Client: One glutamate stands out on this target: an acidic side chain on a helix, in a patch that is otherwise largely greasy. The target is an alpha/beta fold hydrolase from Actinomycetospora, and the binder is a nanobody.
Target sequence: MLAHSRSGNGEPLILVHGITHRRQGWDTVTPYLEPEHEVIAVDLPGHGESQDVAADFDGSISYLVDAVEELARDLGLERWHVAGNSLGGLIALELAARGGVSSATALSPGGFWSPVGRLWARTVLGGASALLKRMSPEQLDRALASSAGRAALTGLIVAHPGRQDPAVLAADLQGLARPRDGFATMLAALDRWTVPRRSDVPTMVAWGNRDYLLPRAQIRRLRTVLPDAHVVVLPGCGHIPMADDPALVAEVILGNARLARR
Starting nanobody: QVQLQESGGGLVQAGGSLRLSCAASGSIDIIIWRGWYRQAPGKEREFVAGIRSTNVTEYADSVKGRFTISRDNDTVYLQMNSLKPEDTAVYYCAANSLTFEGTFKRYDYWGQGTQVTVSS

Predicted structure:
């Protein structure tokens, strides 16, 4: 069973993080959701406190989607909503395409890139990992102690590095600084990621206007591929909008989930 | 495309109560905030109360403890108790939403207003 946090009351809502991240990336959003939903934040295989990926893991999205569905079955969930960021956003959209969820919200989902955009994302993630691997814990803590250091290390992924808690950022960066089995495989597999072409449930895609890892220009391809999705731009948010404007993120997730009840 | 329709205004004696309603209609927009502003003759429009889609509320100091804002999915309510003559104004419903199509826009929507008159 995937590691997960569980809180709140109401219709189940699973929250899925992005590549190298962890379920605690949702901690700032969860309190807004708890009055209306049973909130379940998960660690994907090879992330956080969950098990490593299988030895034969090939980087496929379907492997990760299957793991989230298995968790939902193990928890006895029959009708549930999903929201995800980046890799987790693509997982959310794939779950919607399978028809097993009541609504799906994707925050800056992966997979809608051009070949240049894919190379950019791979280079930034790989380069950040290479840099962070060379830093001692003390060097990382020192770098994150200043607003300038937070901007240098996280400015491509959050819009407001100066507002971030240095200890939280240090924990969030561990997936890049000390990558687990499967990270290199996922990075290599970006070329093979596919995206869903339909959804029969309320589907929301929200994109930060300051996302410099997956620039919002990718919305153009998303609209072509998934024309039934409702698409919004999040002002003042980067690639991880949960860090920049958690109230707004919650409002988007709640708004989309409420459409499913109508 | 959001349309806001106020109701519940009227004439009431000081100390009385009124309940204003604001119904929102329109397709597909995600409404993230709704609230009330008011404008007395010769004064600027001022904030009264607001509610986020997360149910977080806020109030102007002049109405705290007397007014309560609440919502269901389609309608926002303003319960106004212990009304005073200085509460006399046109009350406007307002909303912010995130709009479709990948545009970086947030639209402010306004109702036509409803008159509240509090006699001494």
């Amino acid at each position: 069973m995937l590691a997960h946090s569980r809180s709140g009351n109401g219709e189940p809502l699973i929250l899925v993080h992005g590549i190298t991240h962890r379920r605690q990336g949702w901690d700032t959003v969860t309190p807004y959701l708890e009055p209306e939903h049973e909130v379940i934040a998960v660690d994907l295989p090879g992330h956080g406190e969950s098990q490593d990926v299988a030895a034969d893991f090939d980087g496929s999205i379907s492997y990760l989607v299957d793991a989230v569905e298995e968790l939902a079955r193990d928890l006895g969930l029959e009708r549930w909503h999903v929201a995800g960021n980046s890799l987790g956003g693509l997982i959310a959209l794939e779950l919607a395409a399978r028809g097993g969820v009541s609504s799906a919200t994707a925050l800056s989902p992966g997979g809608f890139w051009s070949p240049v955009g894919r190379l950019w994302a791979r280079t930034v993630l790989g380069g950040a990992s290479a840099l962070l691997k060379r830093m001692s814990p003390e060097q990382l803590d020192r770098a994150l102690a200043s607003s300038a250091g937070r901007a240098a290390l996280t400015g491509l992924i959050v819009a407001h590095p100066g507002r971030q808690d240095p200890a939280v950022l240090a924990a969030d960066l561990q997936g890049l600084a000390r990558p687990r089995d499967g990270f290199a495989t996922m990075l290599a597999a970006l070329d093979r990621w596919t995206v869903p072409r339909r959804s029969d449930v309320p589907t929301m895609v929200a994109w930060g206007n300051r996302d410099y890892l997956l620039p919002r220009a990718q919305i153009r391809r998303l609209r072509t591929v998934l024309p039934d999705a409702h698409v919004v731009v999040l002002p003042g948010c980067g690639h991880i909008p949960m860090a920049d404007d958690p109230a707004l993120v919650a409002e988007v997730i709640l708004g989309n989930a409420r459409l499913a009840r109508r | 495309q959001v349309q806001l329709q106020e109701s519940g205004g009227g004439l009431v004696q000081a100390g009385g109560s009124l309940r204003l309603s604001c119904a929102a209609s329109g397709s597909i927009d995600i409404i993230i905030w709704r609230g009330w502003y008011r404008q007395a003759p010769g004064k600027e429009r001022e904030f009264v109360a607001g509610i986020r889609s997360t149910n977080v509320t806020e109030y102007a100091d002049s109405v705290k403890g007397r007014f309560t804002i609440s919502r269901d999915n389609d309608t926002v309510y303003l319960q106004m108790n212990s009304l005073k003559p200085e509460d006399t104004a046109v009350y406007y419903c307002a909303a912010n939403s995130l709009t479709f199509e990948g545009t970086f826009k947030r639209y402010d929507y306004w109702g036509q207003g409803t008159q509240v008159t509090v006699s001494s």
How does the starting design meet that patch?

Consultant: The glutamate is the target's Glu251, and the binder's Arg52, in CDR2, forms a salt bridge with it. Nearby, binder Thr54 touches target Tyr32 and Glu251. From CDR3, Leu98 and Phe104 reach target strand and helix residues, including Val232, Val233 and Leu248. From CDR1, Ile30 rests on Met204 and Gly255. Both the structures and the verdicts on binding here are computed, not measured. Numbering runs sequentially along each chain.

Client: Start with T54V in CDR2. Would this mutant be preferred over the starting design for engaging the target?

Consultant: Yes, it is predicted to bind better. Thr54 touches Tyr32 and Glu251; Val54 keeps both and adds Ala250. Losing a hydroxyl probably suits this partly greasy spot. T54V becomes the current lead.

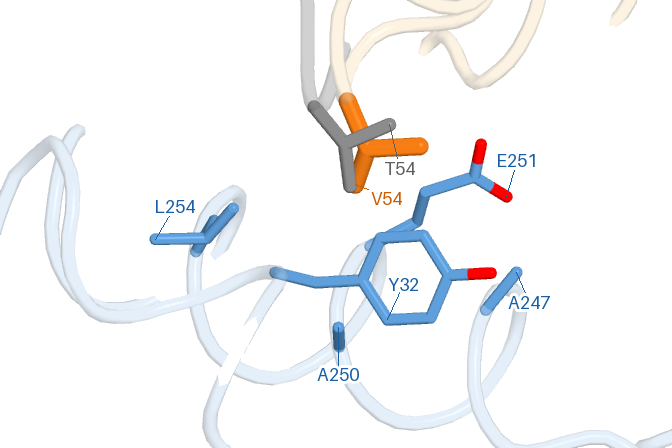
Close-up of T54V, with the old side chain gray, the new one orange and target residues blue, including Tyr32, Ala250 and Glu251. These views use one predicted model apiece and draw its polar contacts as dashes; the text counts only contacts that most of the models share.

Client: Suppose the current lead acquires F104V, in CDR3. Which way would binding move?

Consultant: Probably nowhere; predicted binding stays about flat. Phe104 packs against target Val233, and the smaller Val104 has no lasting contact. Elsewhere, Ile32 gains Leu248, and the backbones of Ser53 and Thr99 gain hydrogen bonds to Glu251 and Val233. Those gains may offset the loss. The lead keeps Phe104.

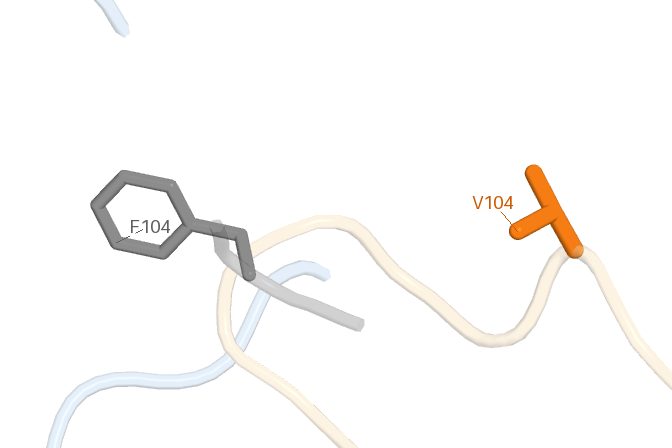
Close-up of F104V, with the old binder laid onto the new pose; no target residue is close enough to be drawn.

Client: Take R52Q in CDR2 together with F100V in CDR3. Enhancing, neutral or detrimental for affinity?

Consultant: Detrimental, by a large predicted margin. Arg52 pairs with Glu251, while Phe100 packs on target Arg223 and Val231. The mutant yields no reliable modelled pose, so its new contacts can't be read. Glutamine has no charge to offer Glu251, which may contribute, but the two mutations can't be separated. Neither is kept.

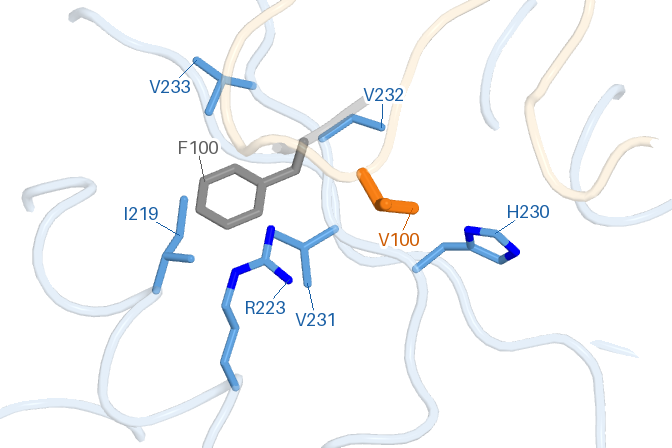
Close-up of F100V, with target residues including Arg223, Val231 and Val233.

Client: I need a binder at least as good as the current lead. Does R52F alone clear that bar?

Consultant: No, it is predicted to fall far short. Arg52's salt bridge with Glu251 is what the lead has here, and phenylalanine can't form one. That loss is the likely reason, though the mutant's pose is too uncertain to show what Phe52 does instead. Arg52 stays.

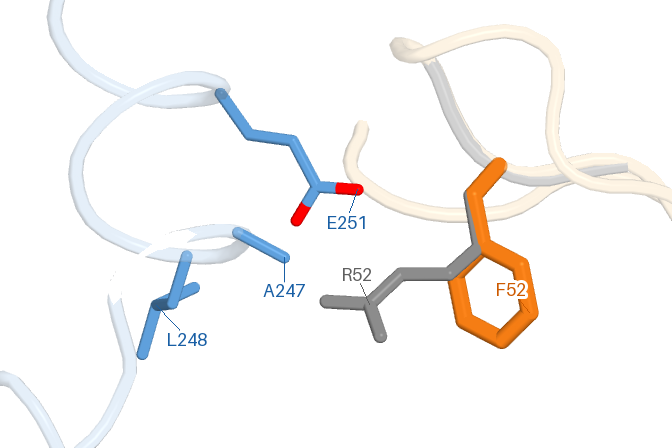
Close-up of R52F, with the variant laid onto the earlier design's pose and target residues Ala247, Leu248 and Glu251 drawn.

Client: Back to position 54 in CDR2. Would the V54L mutant be preferred over the current lead?

Consultant: No, the lead is predicted to bind far better. Val54 touches Tyr32, Ala250 and Glu251. Leucine is also greasy but larger, so limited room is a plausible reason. With no dependable pose for the mutant, that remains a guess. Val54 stays.

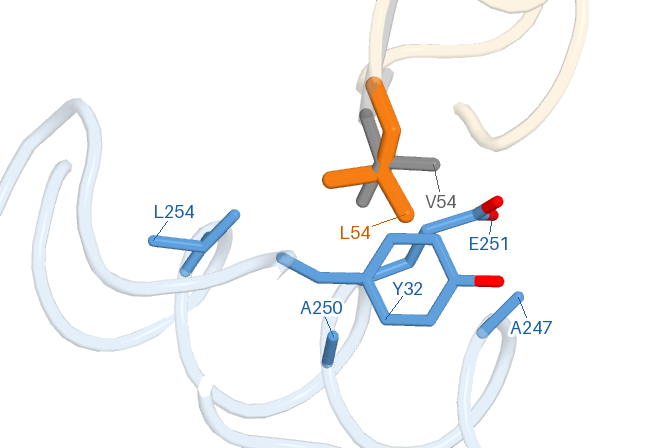
Close-up of V54L, with target residues including Tyr32, Ala250 and Glu251.

Client: Now V56I, also in CDR2, paired with Y107N in CDR3. If the current lead acquires both, which direction does binding take?

Consultant: Upward, according to the prediction. Val56 has no steady target contact, whereas Ile56 packs on Tyr32; the longer greasy side chain probably helps it reach. Residue 107 has no steady contact as either tyrosine or asparagine. The pair was tested together, so the gain can't be assigned to one mutation. Both join the lead.

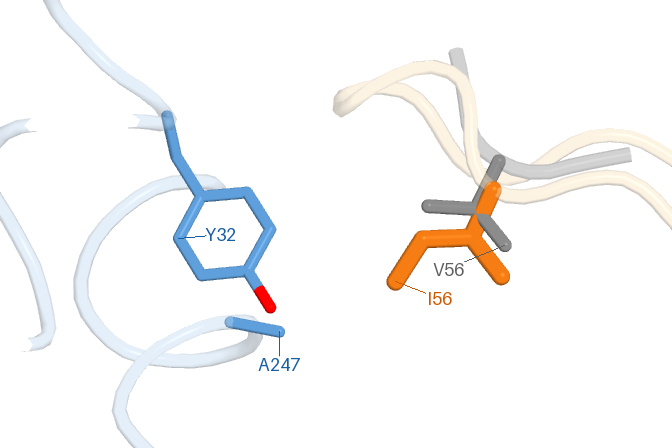
Close-up of V56I, with target residues Tyr32 and Ala247 drawn.

Client: Next, T99K and G102A, both in CDR3. How would you classify their combined effect on affinity?

Consultant: Enhancing, as predicted. Residue 99 makes only slight contact before and after, near Val232. Gly102 lightly touches Val233 and Pro235; Ala102 packs on Leu248 and shares a backbone hydrogen bond with Val233. Its added methyl offers a little greasy surface, a plausible help. Leu98 also gains Met204 and Val252, while Ile30 trades Met204 for Leu259 and Ile32 loses its packing on Glu251. The individual contributions remain unknown, and both mutations carry forward.

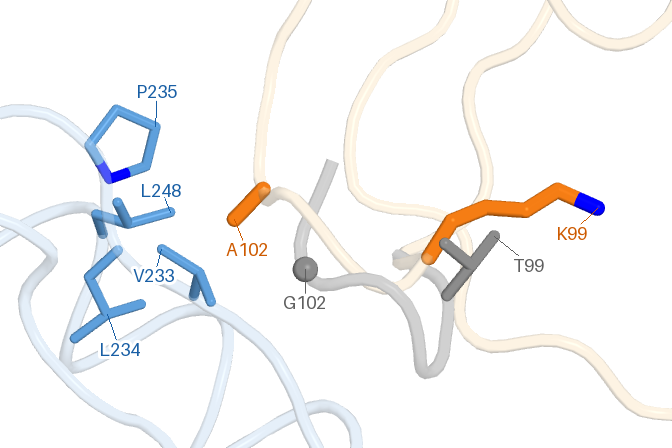
Close-up of G102A and T99K, with the old binder laid onto the new pose and target residues including Val233, Pro235 and Leu248.

Client: Does I32L in CDR1, combined with E101Y in CDR3, give me something at least as good as the current lead?

Consultant: No, it is predicted to fall far short, even though both positions gain contacts. Leu32 packs on Glu251, which Ile32 only grazes; Tyr101 packs on Pro235 and Leu248, where Glu101 just brushes Val233. But Ser53 loses its backbone hydrogen bond to Glu251, and Phe100 loses Arg223 and a backbone hydrogen bond with Val233. Those losses may outweigh the gains. Neither mutation is kept.

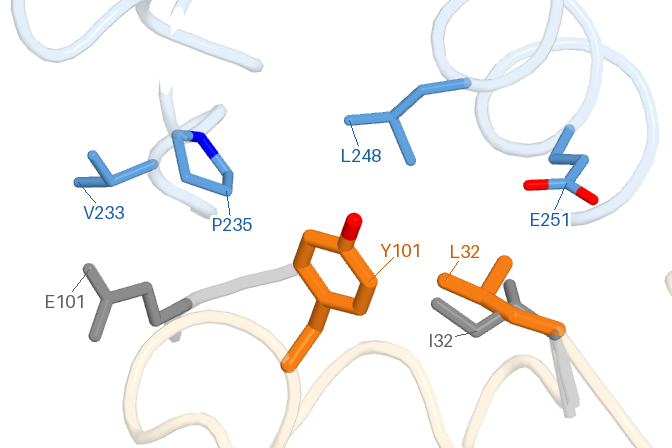
Close-up of E101Y and I32L, with target residues Val233, Pro235, Leu248 and Glu251 drawn.

Client: Would V54P, in CDR2, be preferred over the current lead?

Consultant: No, the lead is predicted to be far better. Val54 sits against Tyr32, Ala250 and Glu251. Proline is greasy too, but its ring makes the backbone rigid, which may not suit this loop. The model gives no trustworthy pose to confirm that. Val54 remains.

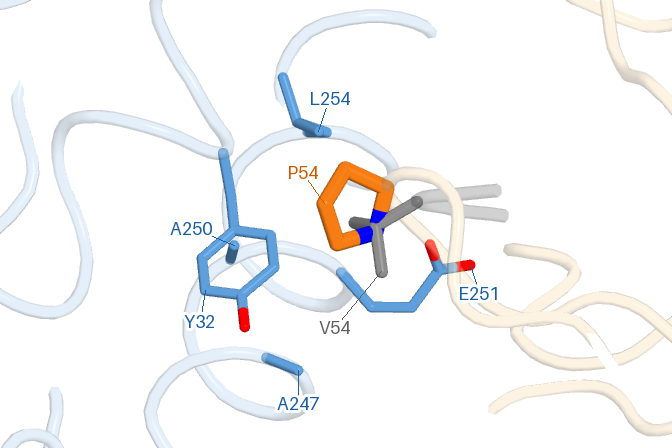
Close-up of V54P, with target residues including Tyr32, Ala250 and Glu251.

Client: What if the current lead takes L98D, in CDR3? Which way does binding go?

Consultant: Sharply downward, by prediction. Leu98 packs on Met204, Val232 and Val252, and Asp98 keeps no steady contact. A charged side chain is a poor match for those greasy neighbors, the likely reason. The whole pose also shifts, and Phe100, Ala102 and Phe104 lose packing on Arg223, Leu248 and Glu251, respectively. Leu98 stays.

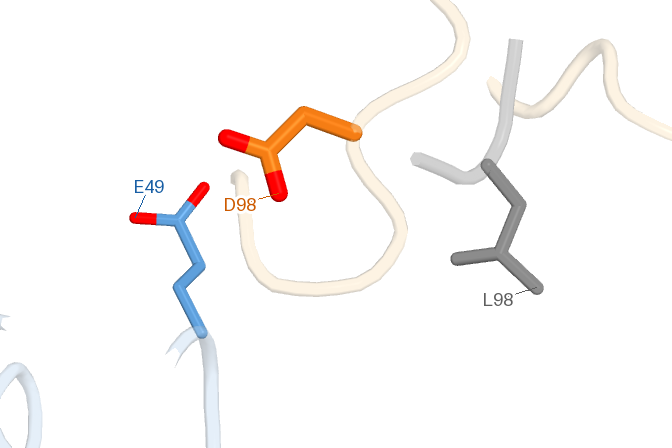
Close-up of L98D, with the old binder laid onto the new pose and target residue Glu49 drawn.

Client: Classify R52I in CDR2 with L98Y in CDR3: enhancing, neutral or detrimental?

Consultant: Detrimental, with a large predicted loss. Arg52 both packs on and pairs with Glu251; Leu98 covers Met204, Val232 and Val252. Isoleucine can't replace the salt bridge, a likely part of the problem. The effect of Tyr98 can't be isolated, and the mutant's pose is unreliable. The lead is unchanged.

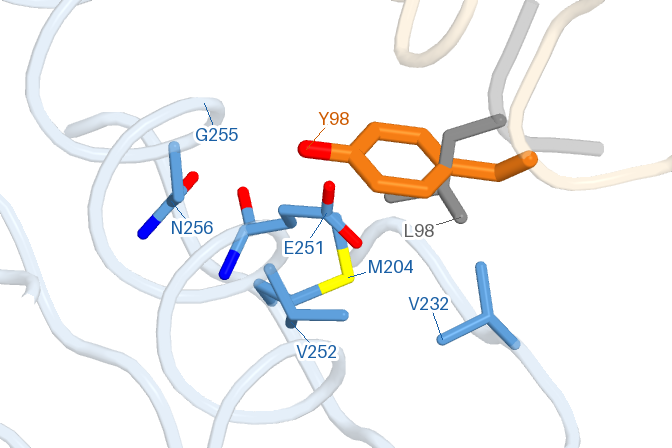
Close-up of L98Y, with the variant laid onto the earlier design's pose and target residues including Met204, Val232 and Val252.

Client: R52K keeps the positive charge. Joined with A102G in CDR3, does it at least match the current lead?

Consultant: No, the prediction puts it far below. Arg52 pairs with Glu251, and Ala102 packs on Leu248 while its backbone bonds to Val233. Lysine could in principle still pair with Glu251, so charge alone doesn't explain the result. No confident pose exists to settle it, and either mutation could be responsible. Both are dropped.

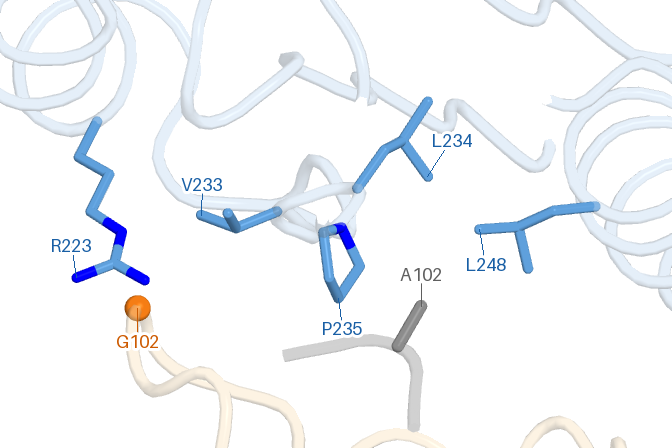
Close-up of A102G, with the variant laid onto the earlier design's pose and target residues including Val233, Pro235 and Leu248.

Client: Would L98H with F104K, both in CDR3, be preferred over the current lead?

Consultant: No, the lead is predicted to bind far better. Leu98 packs on Met204, Val232 and Val252, and Phe104 on Leu248 and Glu251; neither replacement keeps a steady contact. Swapping greasy side chains for polar ones probably hurts here, though the shares can't be divided. The pose shifts too, costing Ile30 its packing on Leu259 and Phe100 its links to Arg223 and the Val233 backbone. The lead stands.

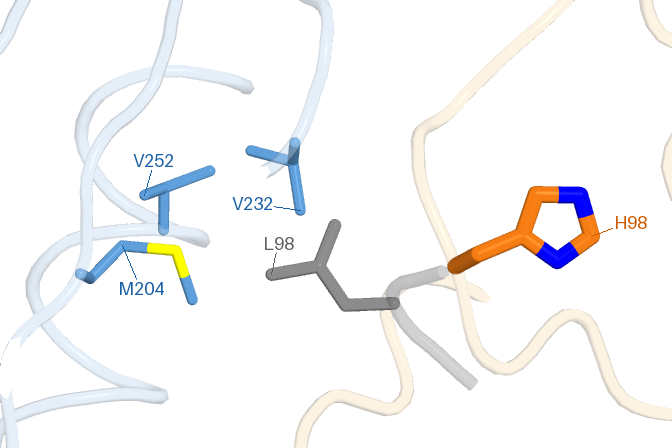
Close-up of L98H, with target residues Met204, Val232 and Val252 drawn.

Client: If the current lead acquires I56F, in CDR2, where does binding move?

Consultant: Far downward, by prediction. In the current lead, Ile56 makes only light contact with Tyr32 and Ala247. Phenylalanine is bulkier, so crowding is possible, but the mutant's pose is too uncertain to show it. Ile56 stays.

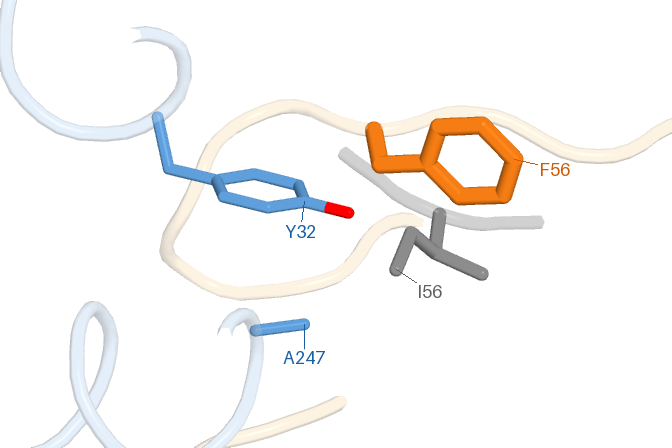
Close-up of I56F, with target residues Tyr32 and Ala247 drawn.

Client: And L98F with T103Q, both in CDR3? How do they affect affinity?

Consultant: Detrimental, a plain predicted loss. Phe98 keeps Val232 and Val252, gains Leu248 and Glu251, but loses Met204. Thr103's slight touch on Pro235 disappears with Gln103, while Glu101 gains packing on Val233 and Pro235. The contacts don't explain the drop, and the pair can't be separated. Neither is adopted.

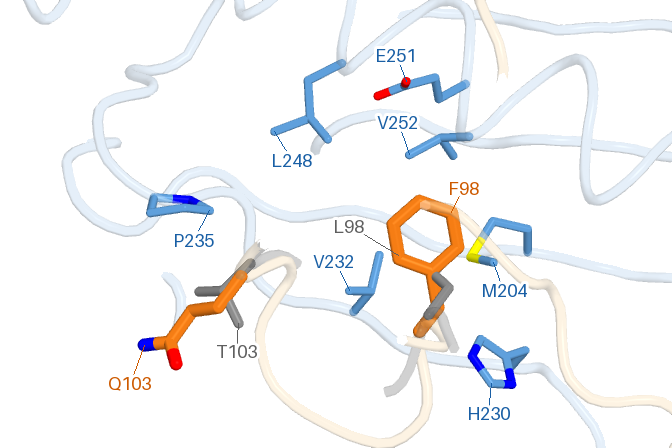
Close-up of L98F and T103Q, with target residues including Met204, Val232, Leu248 and Val252.

Client: Does I30L, in CDR1, meet the bar of matching the current lead?

Consultant: Yes, and it is predicted to surpass it. Leu30 packs on Gly255 and Leu259, just as Ile30 does. The visible change is next door: binder Asp29 now packs on Arg258 and Leu259 and forms a salt bridge with Arg262. That opposite-charge pairing may explain the gain, despite Leu98 losing Met204. I30L joins the lead.

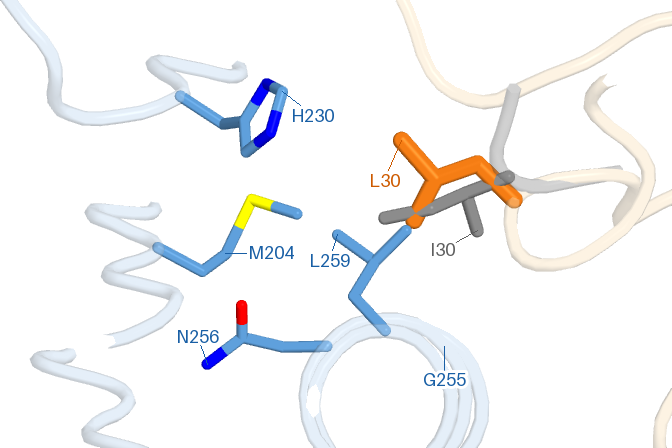
Close-up of I30L, with target residues including Met204, Gly255 and Leu259.

Client: Would S53L in CDR2, with A102G in CDR3, be preferred over that lead?

Consultant: No, the current lead is predicted to be far better. Ser53 hydrogen-bonds to Glu251; Leu53 packs on Glu251 and Leu254 instead. Gly102 loses Ala102's packing on Leu248 and its backbone bond with Val233. Phe100 gains His230 but loses Arg223 and Val233. Losing polar contacts to Glu251 may matter, but the mutations came together. Neither is kept.

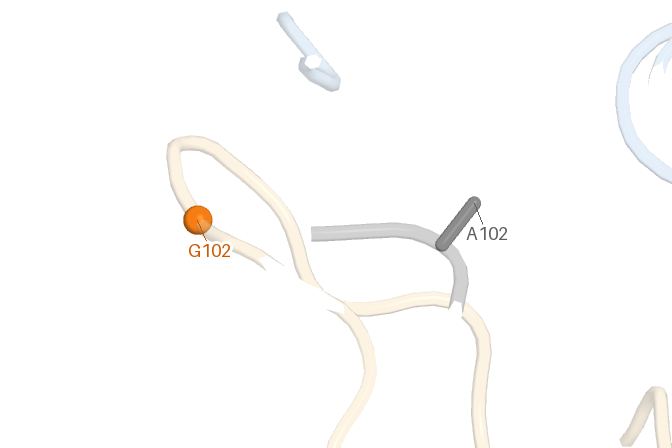
Close-up of A102G, with the old binder laid onto the new pose; no target residue is close enough to be drawn.

Client: Which design is best overall, then?

Consultant: The lead carrying I30L, T54V, V56I, T99K, G102A and Y107N, predicted to bind far better than the starting design.
Final nanobody: QVQLQESGGGLVQAGGSLRLSCAASGSIDLIIWRGWYRQAPGKEREFVAGIRSVNITEYADSVKGRFTISRDNDTVYLQMNSLKPEDTAVYYCAANSLKFEATFKRNDYWGQGTQVTVSS

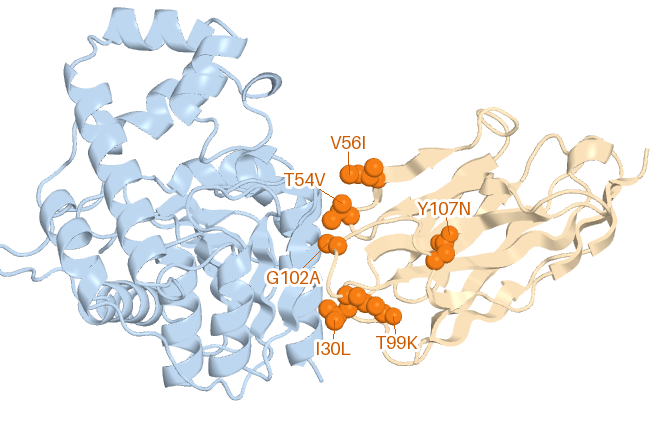
The whole final complex, with the target pale blue, the binder pale orange and the side chains that differ from the start shown as orange spheres.

Client: What does this target want from a binder?

Consultant: The predictions favor arginine at 52 to answer Glu251. Every replacement tried falls far behind, although only phenylalanine was tested alone. Ser53 adds hydrogen bonds to Glu251, and its one replacement came with another mutation. At 54, a compact valine beats threonine, leucine and proline. At 56, isoleucine is favored over phenylalanine; its edge over valine is less certain because Y107N came along.

In CDR3, keep a greasy leucine at 98, facing Val232 and Val252. Aspartate there is clearly disfavored; the other replacements were tested only in pairs. Alanine at 102 looks useful beside Val233 and Leu248, again only from paired changes. Position 104 tolerates valine for phenylalanine, while lysine is doubtful.

In CDR1, leucine at 30 suits Gly255 and Leu259, with Asp29 answering Arg262. Avoid putting charge against the greasy strand and helix surface, or bulk at 54 and 56. One open question is binder Arg71, which sits near the like-charged target Arg258 and was never varied.